The target is an NAD-dependent epimerase/dehydratase domain-containing protein from an unclassified Microbacterium: MEDVLTEASAQGSLSGISLRLFNVYGVGLDKSLINRLAYGDTSVRLRLGAPFVRDYIHVDDVANAIHASISAADLQSGGVVNVGTGIGTSNADLHRGARPGSYETYLSDEPSFSVADTGRMREVLQIFPRPLAENP

The starting design is a 71-residue minibinder: GVKLEIEKLSENRALGKIFYGENVVKIDAEYDEFGNSFVELLILLAPKPTEISEKDYLKILQFFISVLDSI

In silico complex, binder last:
């Protein structure tokens, strides 16, 4: 996808931006892990043990980022912008906040981390999302 | 106005295209087995992009949400 953006920009026919969205949650996104945990979805299997850390961003902040990207008069082409909070939430944290016994857990010894570097989002798009703990 | 195209690649992944004037938004969205989303949104604008109306903007947002919820 980024290759198409770069080629189009070099030809001068289009300009644009690639948004890499981290884990999106909120009204209308019933398949997201955050929504499913809030609903007590018993099909969830939550990986514990070694740290499993992700960045969860509210759909309203994603909407703001899309709007900023489309509305920018001088949008730079060829750029990739991460859209996330920049704050990691571990599965252990999610487990502590969730209803006991509403889902299965299992152990893994493999750590995994995915948290946004939000520098370009703040500078290019002027988006300052709230962290997961402030969006109950 | 706005034109929309969807291609579901699997139960958990879809590609979408949104056209308005000479501009294009491309979506590649996937949920993994843990309920985590992986979404890339490519926004391509003509040199003088068509200003998007509020109604068309809402269609793009609803389409985006719809794609994620459908997989």
């Amino acid at each position: 996808m980024e290759d198409v953006l770069t080629e189009a920009s070099a030809q001068g026919s289009l300009s644009g931006i690639s948004l890499r969205l981290f884990n999106v949650y909120g009204v209308g996104l019933d398949k997201s892990l955050i929504n499913r945990l809030a609903y007590g979805d018993t099909s969830v299997r939550l990986r514990l043990g070694a740290p499993f850390v992700r960045d969860y961003i509210h759909v309203d902040d994603v909407a703001n980022a899309i709007h900023a990207s489309i509305s920018a008069a001088d949008l730079q082409s060829g750029g990739v912008v991460n859209v996330g909070t920049g704050i990691g939430t571990s599965n252990a944290d999610l487990h502590r906040g969730a209803r006991p016994g509403s889902y299965e857990t299992y152990l893994s010894d493999e750590p995994s981390f995915s948290v946004a570097d939000t520098g370009r989002m703040r500078e290019v798009l002027q988006i300052f999302p709230r962290p997961l703990a402030e969006n109950p | 106005g706005v034109k929309l195209e969807i291609e579901k690649l699997s139960e958990n992944r879809a590609l979408g295209k949104i056209f308005y004037g000479e501009n294009v938004v491309k979506i590649d969205a996937e949920y993994d087995e843990f309920g985590n989303s992986f979404v890339e949104l490519l926004i391509l604008l003509a040199p003088k992009p068509t200003e998007i109306s509020e109604k068309d903007y809402l269609k793009i947002l609803q389409f985006f949400i719809s794609v994620l919820d459908s997989i």

The site centers on an exposed target strand, G16 to L21, and a neighboring helix carrying V59, A63, I66 and I70. The binder's fourth strand pairs with the target strand through backbone hydrogen bonds, while its helix lies across the target helix and the loop around L29.

All structures and binding changes here are computed, and none is confirmed by measurement. Each round tests a substitution on the best design so far, the incumbent.

## Round 1: V39->Q

Binder V39 pairs its backbone with target L21 and rests against that leucine. With V39->Q, predicted binding deteriorates versus the starting design. Glutamine only grazes target R20, L21 and F22, and the backbone pairing is lost. A compact, strand-favoring hydrophobe probably suits this spot better than a flexible polar chain.

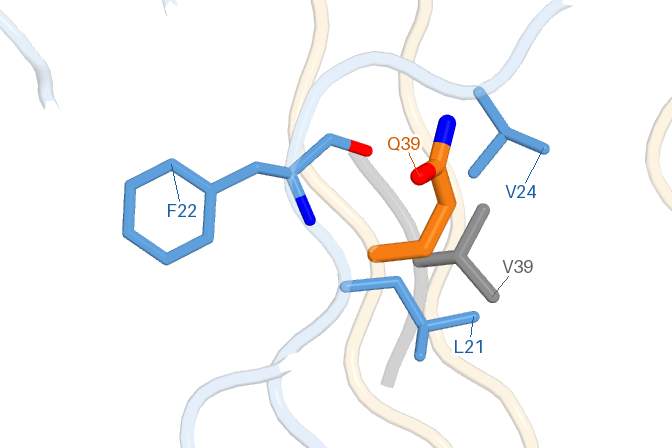
V39->Q beside target L21, F22 and V24, with the old side chain gray, the new one orange and target residues blue. In every panel, a dashed line is a polar contact in that particular model; the text goes by what most predictions agree on, which may be fewer bonds.

## Round 2: I65->M

I65, on the binder's helix, touches target G28, L29 and V59. The I65->M variant is predicted to bind about as well as the incumbent. Methionine reaches the same residues, suggesting that this patch accepts either hydrophobic shape.

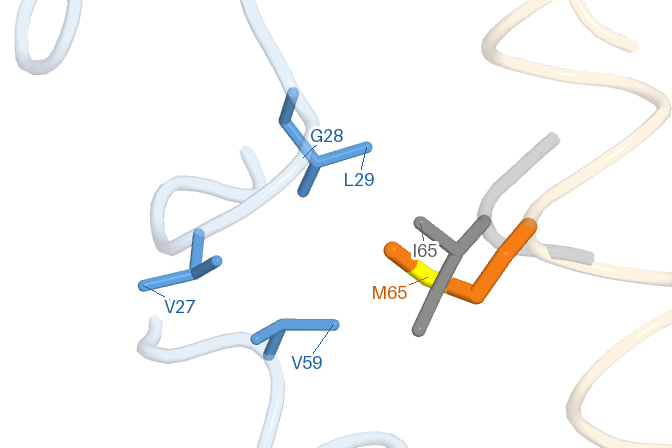
I65->M with target V27, G28, L29 and V59.

## Round 3: S37->K

Binder S37 hydrogen-bonds to target N23 and to the backbone of V24. According to the model, S37->K leaves binding essentially unaffected. Lysine gives up those bonds, but binder L68 and D69 gain contacts with target V24, L29 and K31, which may compensate.

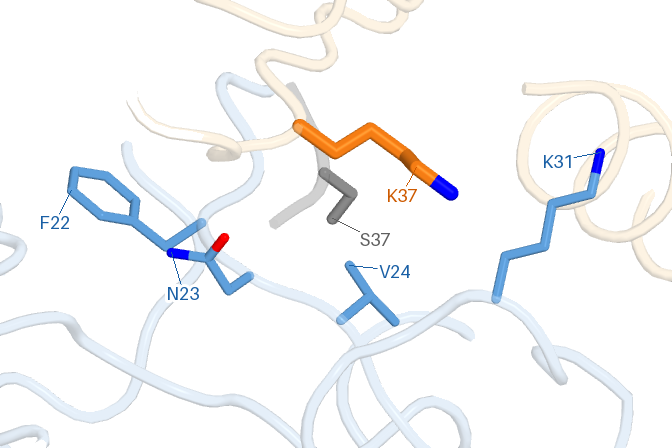
S37->K with target F22, N23, V24 and K31.

## Round 4: L41->P

Binder L41 pairs with the backbone of target L19 and nestles against L21 and I66. With L41->P, predicted binding falls sharply. The pose shifts, proline hardly reaches target L19 and R20, and binder V39 loses its pairing too. Proline has no backbone NH to donate and cannot fill leucine's space, so it probably disrupts both sheet and packing.

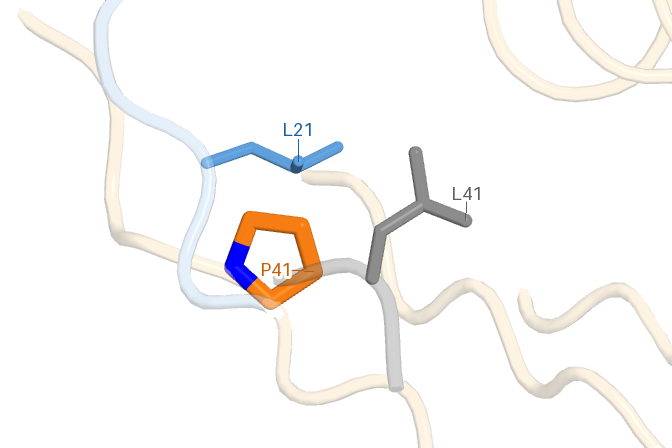
L41->P near target L21, with the old binder laid onto the new pose.

## Round 5: L42->M

Binder L42 lies against target M1, L5 and S18. The L42->M variant comes out roughly equivalent to the incumbent in predicted binding. Methionine keeps only L5, so the other contacts appear to contribute little.

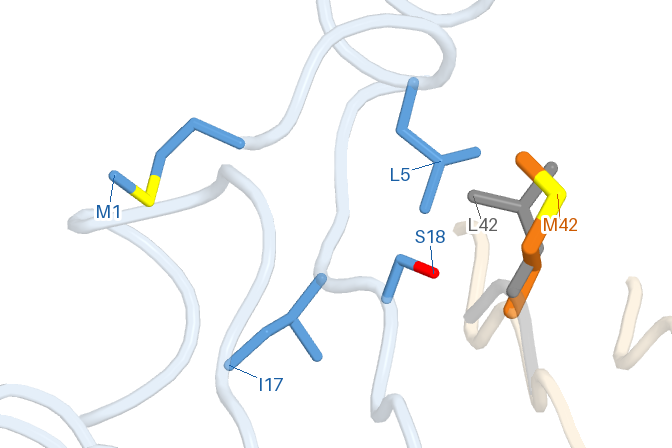
L42->M with target M1, L5, I17 and S18.

## Round 6: L45->M

Just past the binder's strand, L45 pairs with the backbone of target S15 and touches L75. In the model, L45->M makes little difference to binding. Methionine preserves the pairing and leans on target I70 instead, apparently trading one hydrophobic contact for another.

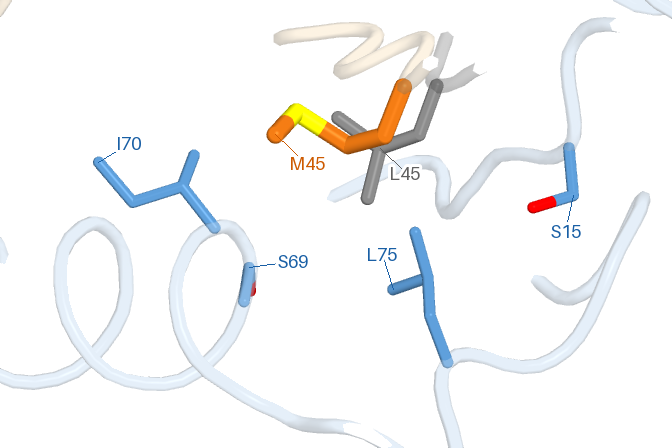
L45->M with target S15, S69, I70 and L75.

## Round 7: L44->Y

Binder L44 sits against target L5 and L14. With L44->Y, predicted binding weakens relative to the incumbent. Tyrosine touches target A8 and L14, while binder L41 loses contact with target L21. The large ring may nudge the strand out of its preferred fit.

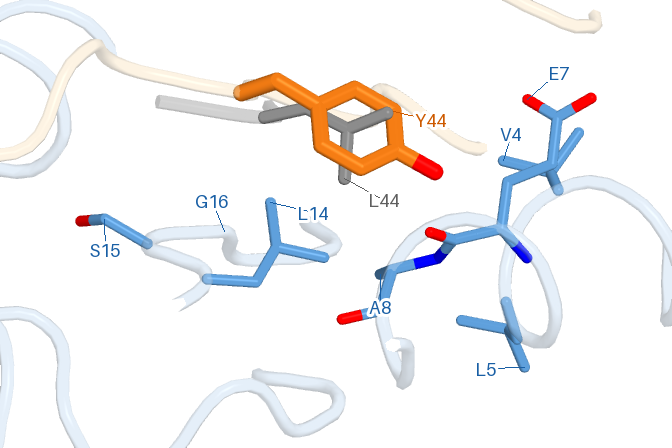
L44->Y with target V4, L5, E7, A8, L14, S15 and G16.

## Round 8: I43->D

Binder I43 pairs with the backbone of target I17, its side chain among I17, L19 and I70. The I43->D variant is predicted to be a far weaker binder. The pose moves, the hydrophobic contacts vanish, and aspartate pairs with target S15 instead. Burying a carboxylate among these nonpolar residues is probably too costly.

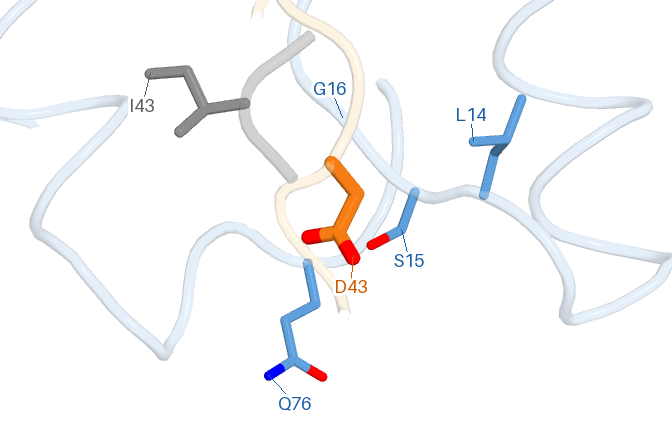
I43->D with target L14, S15, G16 and Q76, the old binder laid onto the new pose.

## Round 9: K59->L

K59, on the binder's helix, has no consistent contact with the target. According to the model, K59->L increases binding, and this variant becomes the incumbent. Leucine makes no consistent contact either, and a few contacts elsewhere disappear, including binder L44 with target L5. The contacts do not explain the gain, though an effect on the binder's own fold is possible.

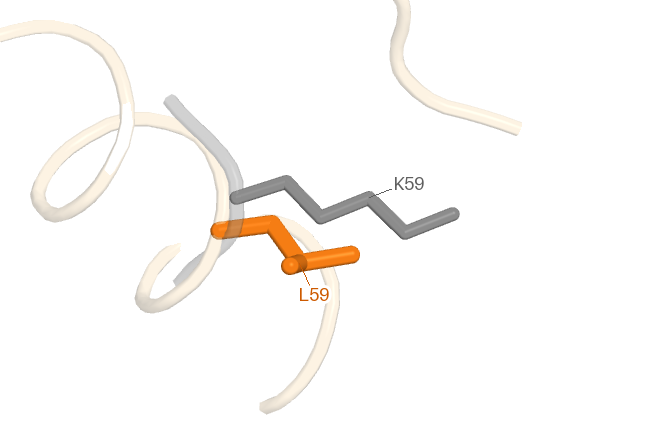
K59->L, with no target residue near enough to draw.

## Round 10: L61->K

In the incumbent, binder L61 touches target A63 and I66. With L61->K, predicted binding improves, and the substitution is carried forward alongside K59->L. Lysine stays against A63 and forms a salt bridge with target D60, while binder L41 and I43 gain contacts with target L19 and I66, respectively. Lysine likely fits because its nonpolar stem can cover the alanine while its charged tip reaches the acid.

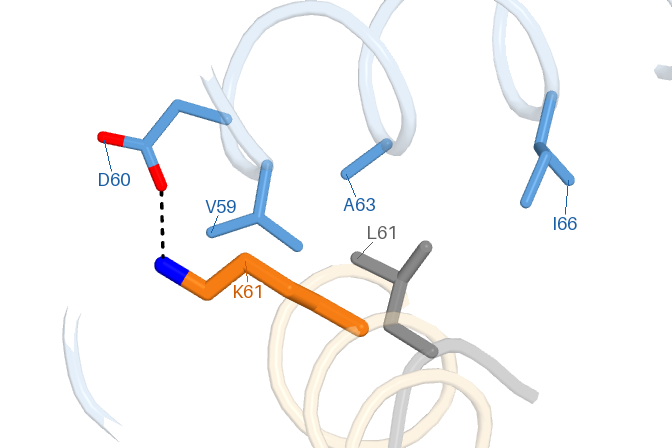
L61->K with target V59, D60, A63 and I66.

## Round 11: L44->H

Binder L44 now only brushes target S15 and G16. The L44->H variant is predicted to bind about as well as the incumbent. Histidine is just as loosely engaged, which probably makes the swap harmless. Tyrosine is larger and was tested while L44 still had hydrophobic partners, and either difference could account for its penalty.

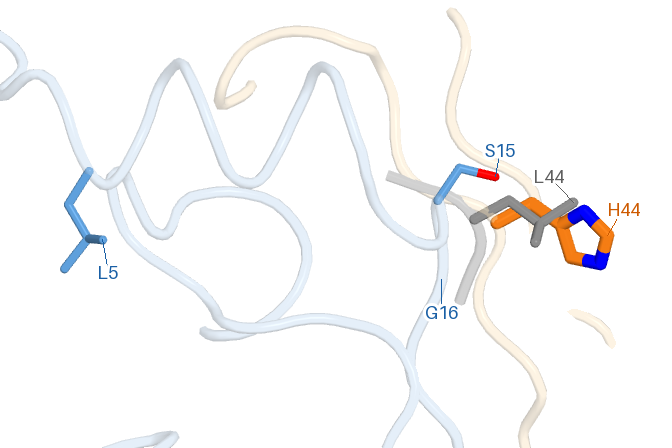
L44->H with target L5, S15 and G16.

## Round 12: L45->E

Binder L45 still pairs with target S15, and now lies against S15, G16 and L75. The model indicates that L45->E decreases binding. Glutamate keeps the pairing and the L75 contact and adds a hydrogen bond to S15, but binder T50 loses its backbone bond to target I70. Since methionine was tolerated, this corner seems to prefer a nonpolar side chain.

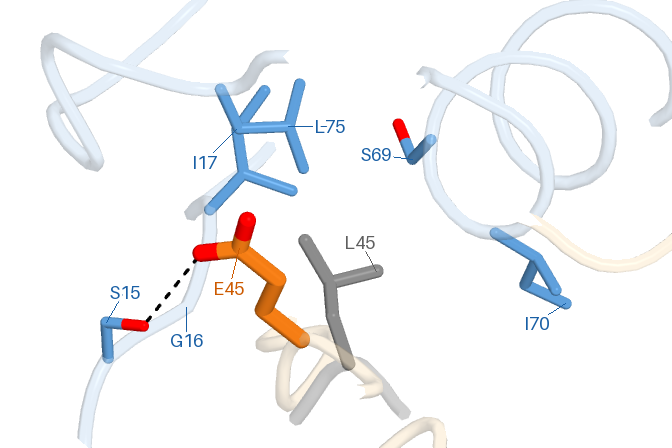
L45->E with target S15, G16, I17, S69, I70 and L75.

## Round 13: L42->K

Binder L42 now contacts target M1 and L5. With L42->K, predicted binding holds steady. Lysine leaves both behind and merely skims target I17 and S18. As with methionine, the inference is that little depends on this side chain.

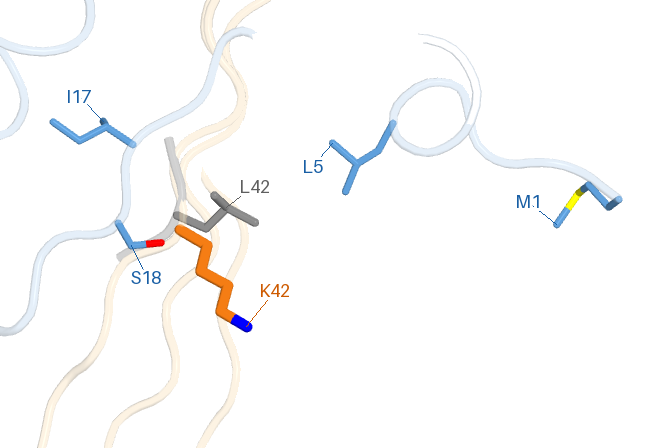
L42->K with target M1, L5, I17 and S18.

## Round 14: E33->K

E33, in a binder loop, makes only glancing contact with target R36. The E33->K variant roughly matches the incumbent in predicted binding. Lysine is equally detached, probably too far from the arginine for the charge reversal to matter.

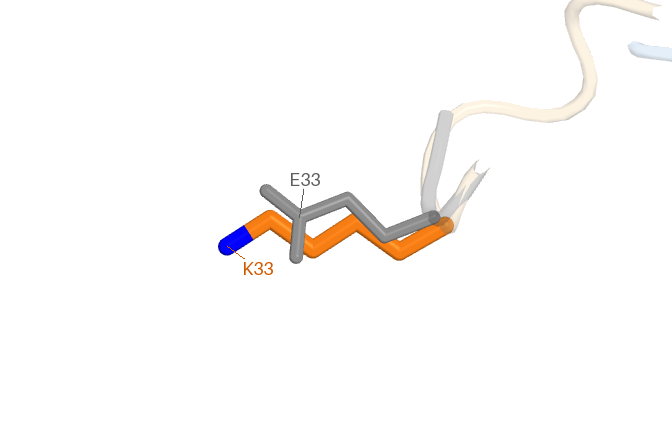
E33->K, with no target residue near enough to draw.

## Round 15: L41->F

Binder L41 now sits among target L19, L21 and I66, with its backbone bonded to S18 and L19. According to the model, L41->F greatly decreases binding. Phenylalanine keeps the L19 pairing and touches L19 and I66, but the pose shifts, L21 is lost, and binder I43 pulls away from target L19 and I66. Taken with proline, this suggests that the pocket needs leucine's shape as well as intact pairing.

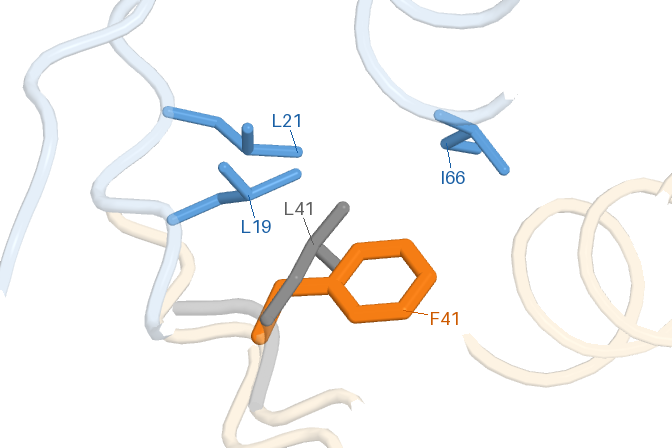
L41->F with target L19, L21 and I66.

## Round 16: L68->M

L68, near the end of the binder's helix, rests on target L29. With L68->M, predicted binding stays about level. Methionine keeps that contact, so a similarly sized hydrophobe appears sufficient.

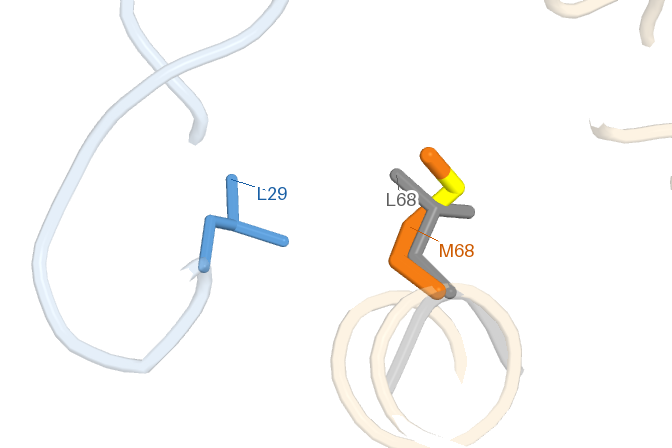
L68->M with target L29.

## Round 17: N36->H

Binder N36 lies against target N23. The N36->H variant is predicted to be about equivalent to the incumbent. Histidine keeps N23, reaches target L33, F52 and Y56, and hydrogen-bonds to Y56. The contacts do not reveal why this broader footprint brings no clear gain.

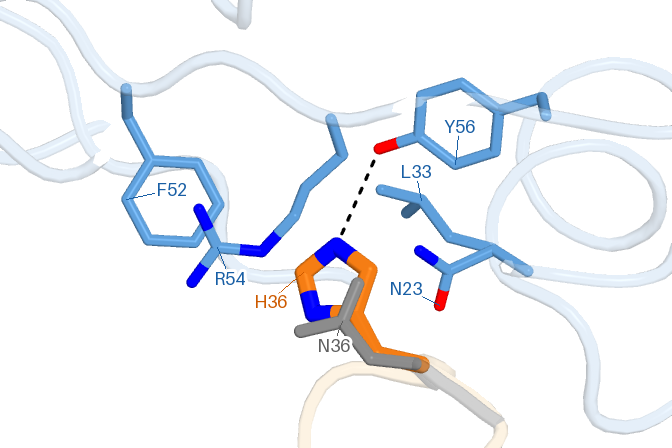
N36->H with target N23, L33, F52, R54 and Y56.

## What the target wants

The best design comes from round 10 and carries K59->L/L61->K. It is predicted to bind far better than the starting design, with a confidently modelled interface.

Its sequence is: GVKLEIEKLSENRALGKIFYGENVVKIDAEYDEFGNSFVELLILLAPKPTEISEKDYLLIKQFFISVLDSI

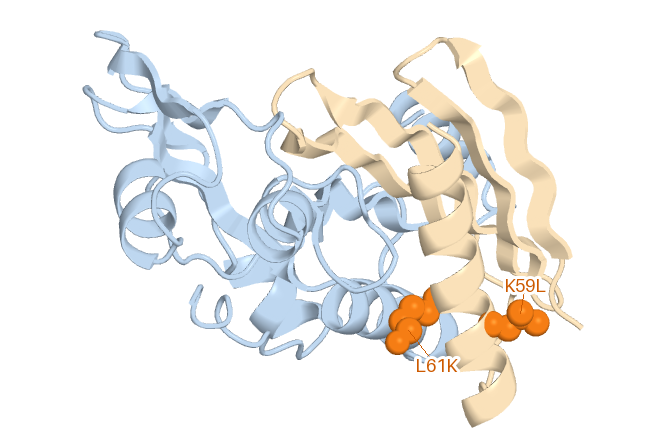
The final complex, with the target pale blue, the binder pale orange and the side chains that differ from the start as orange spheres.

The predictions favor a binder strand that pairs with the target's exposed edge, with V39, L41 and I43 opposite target L21, L19 and I17. These positions appear to need aliphatic side chains, with an especially close fit at 41. Binder position 45 continues the pairing and accepts leucine or methionine.

On the binder's helix, the predictions favor lysine at 61, beside target D60, and leucine at 59, for reasons the interface does not show. Hydrophobes at 65 and 68 cover target L29, and methionine serves at either. Binder positions 33, 36, 37 and 42 tolerate the substitutions tried, as 44 does histidine, without a clear predicted gain.

The changes to avoid, by these predictions, are above all proline or phenylalanine at binder position 41 and aspartate at 43, followed by glutamine at 39, tyrosine at 44 and glutamate at 45. The modelled interface does best with a snug, nonpolar center and a complementary charge at its rim.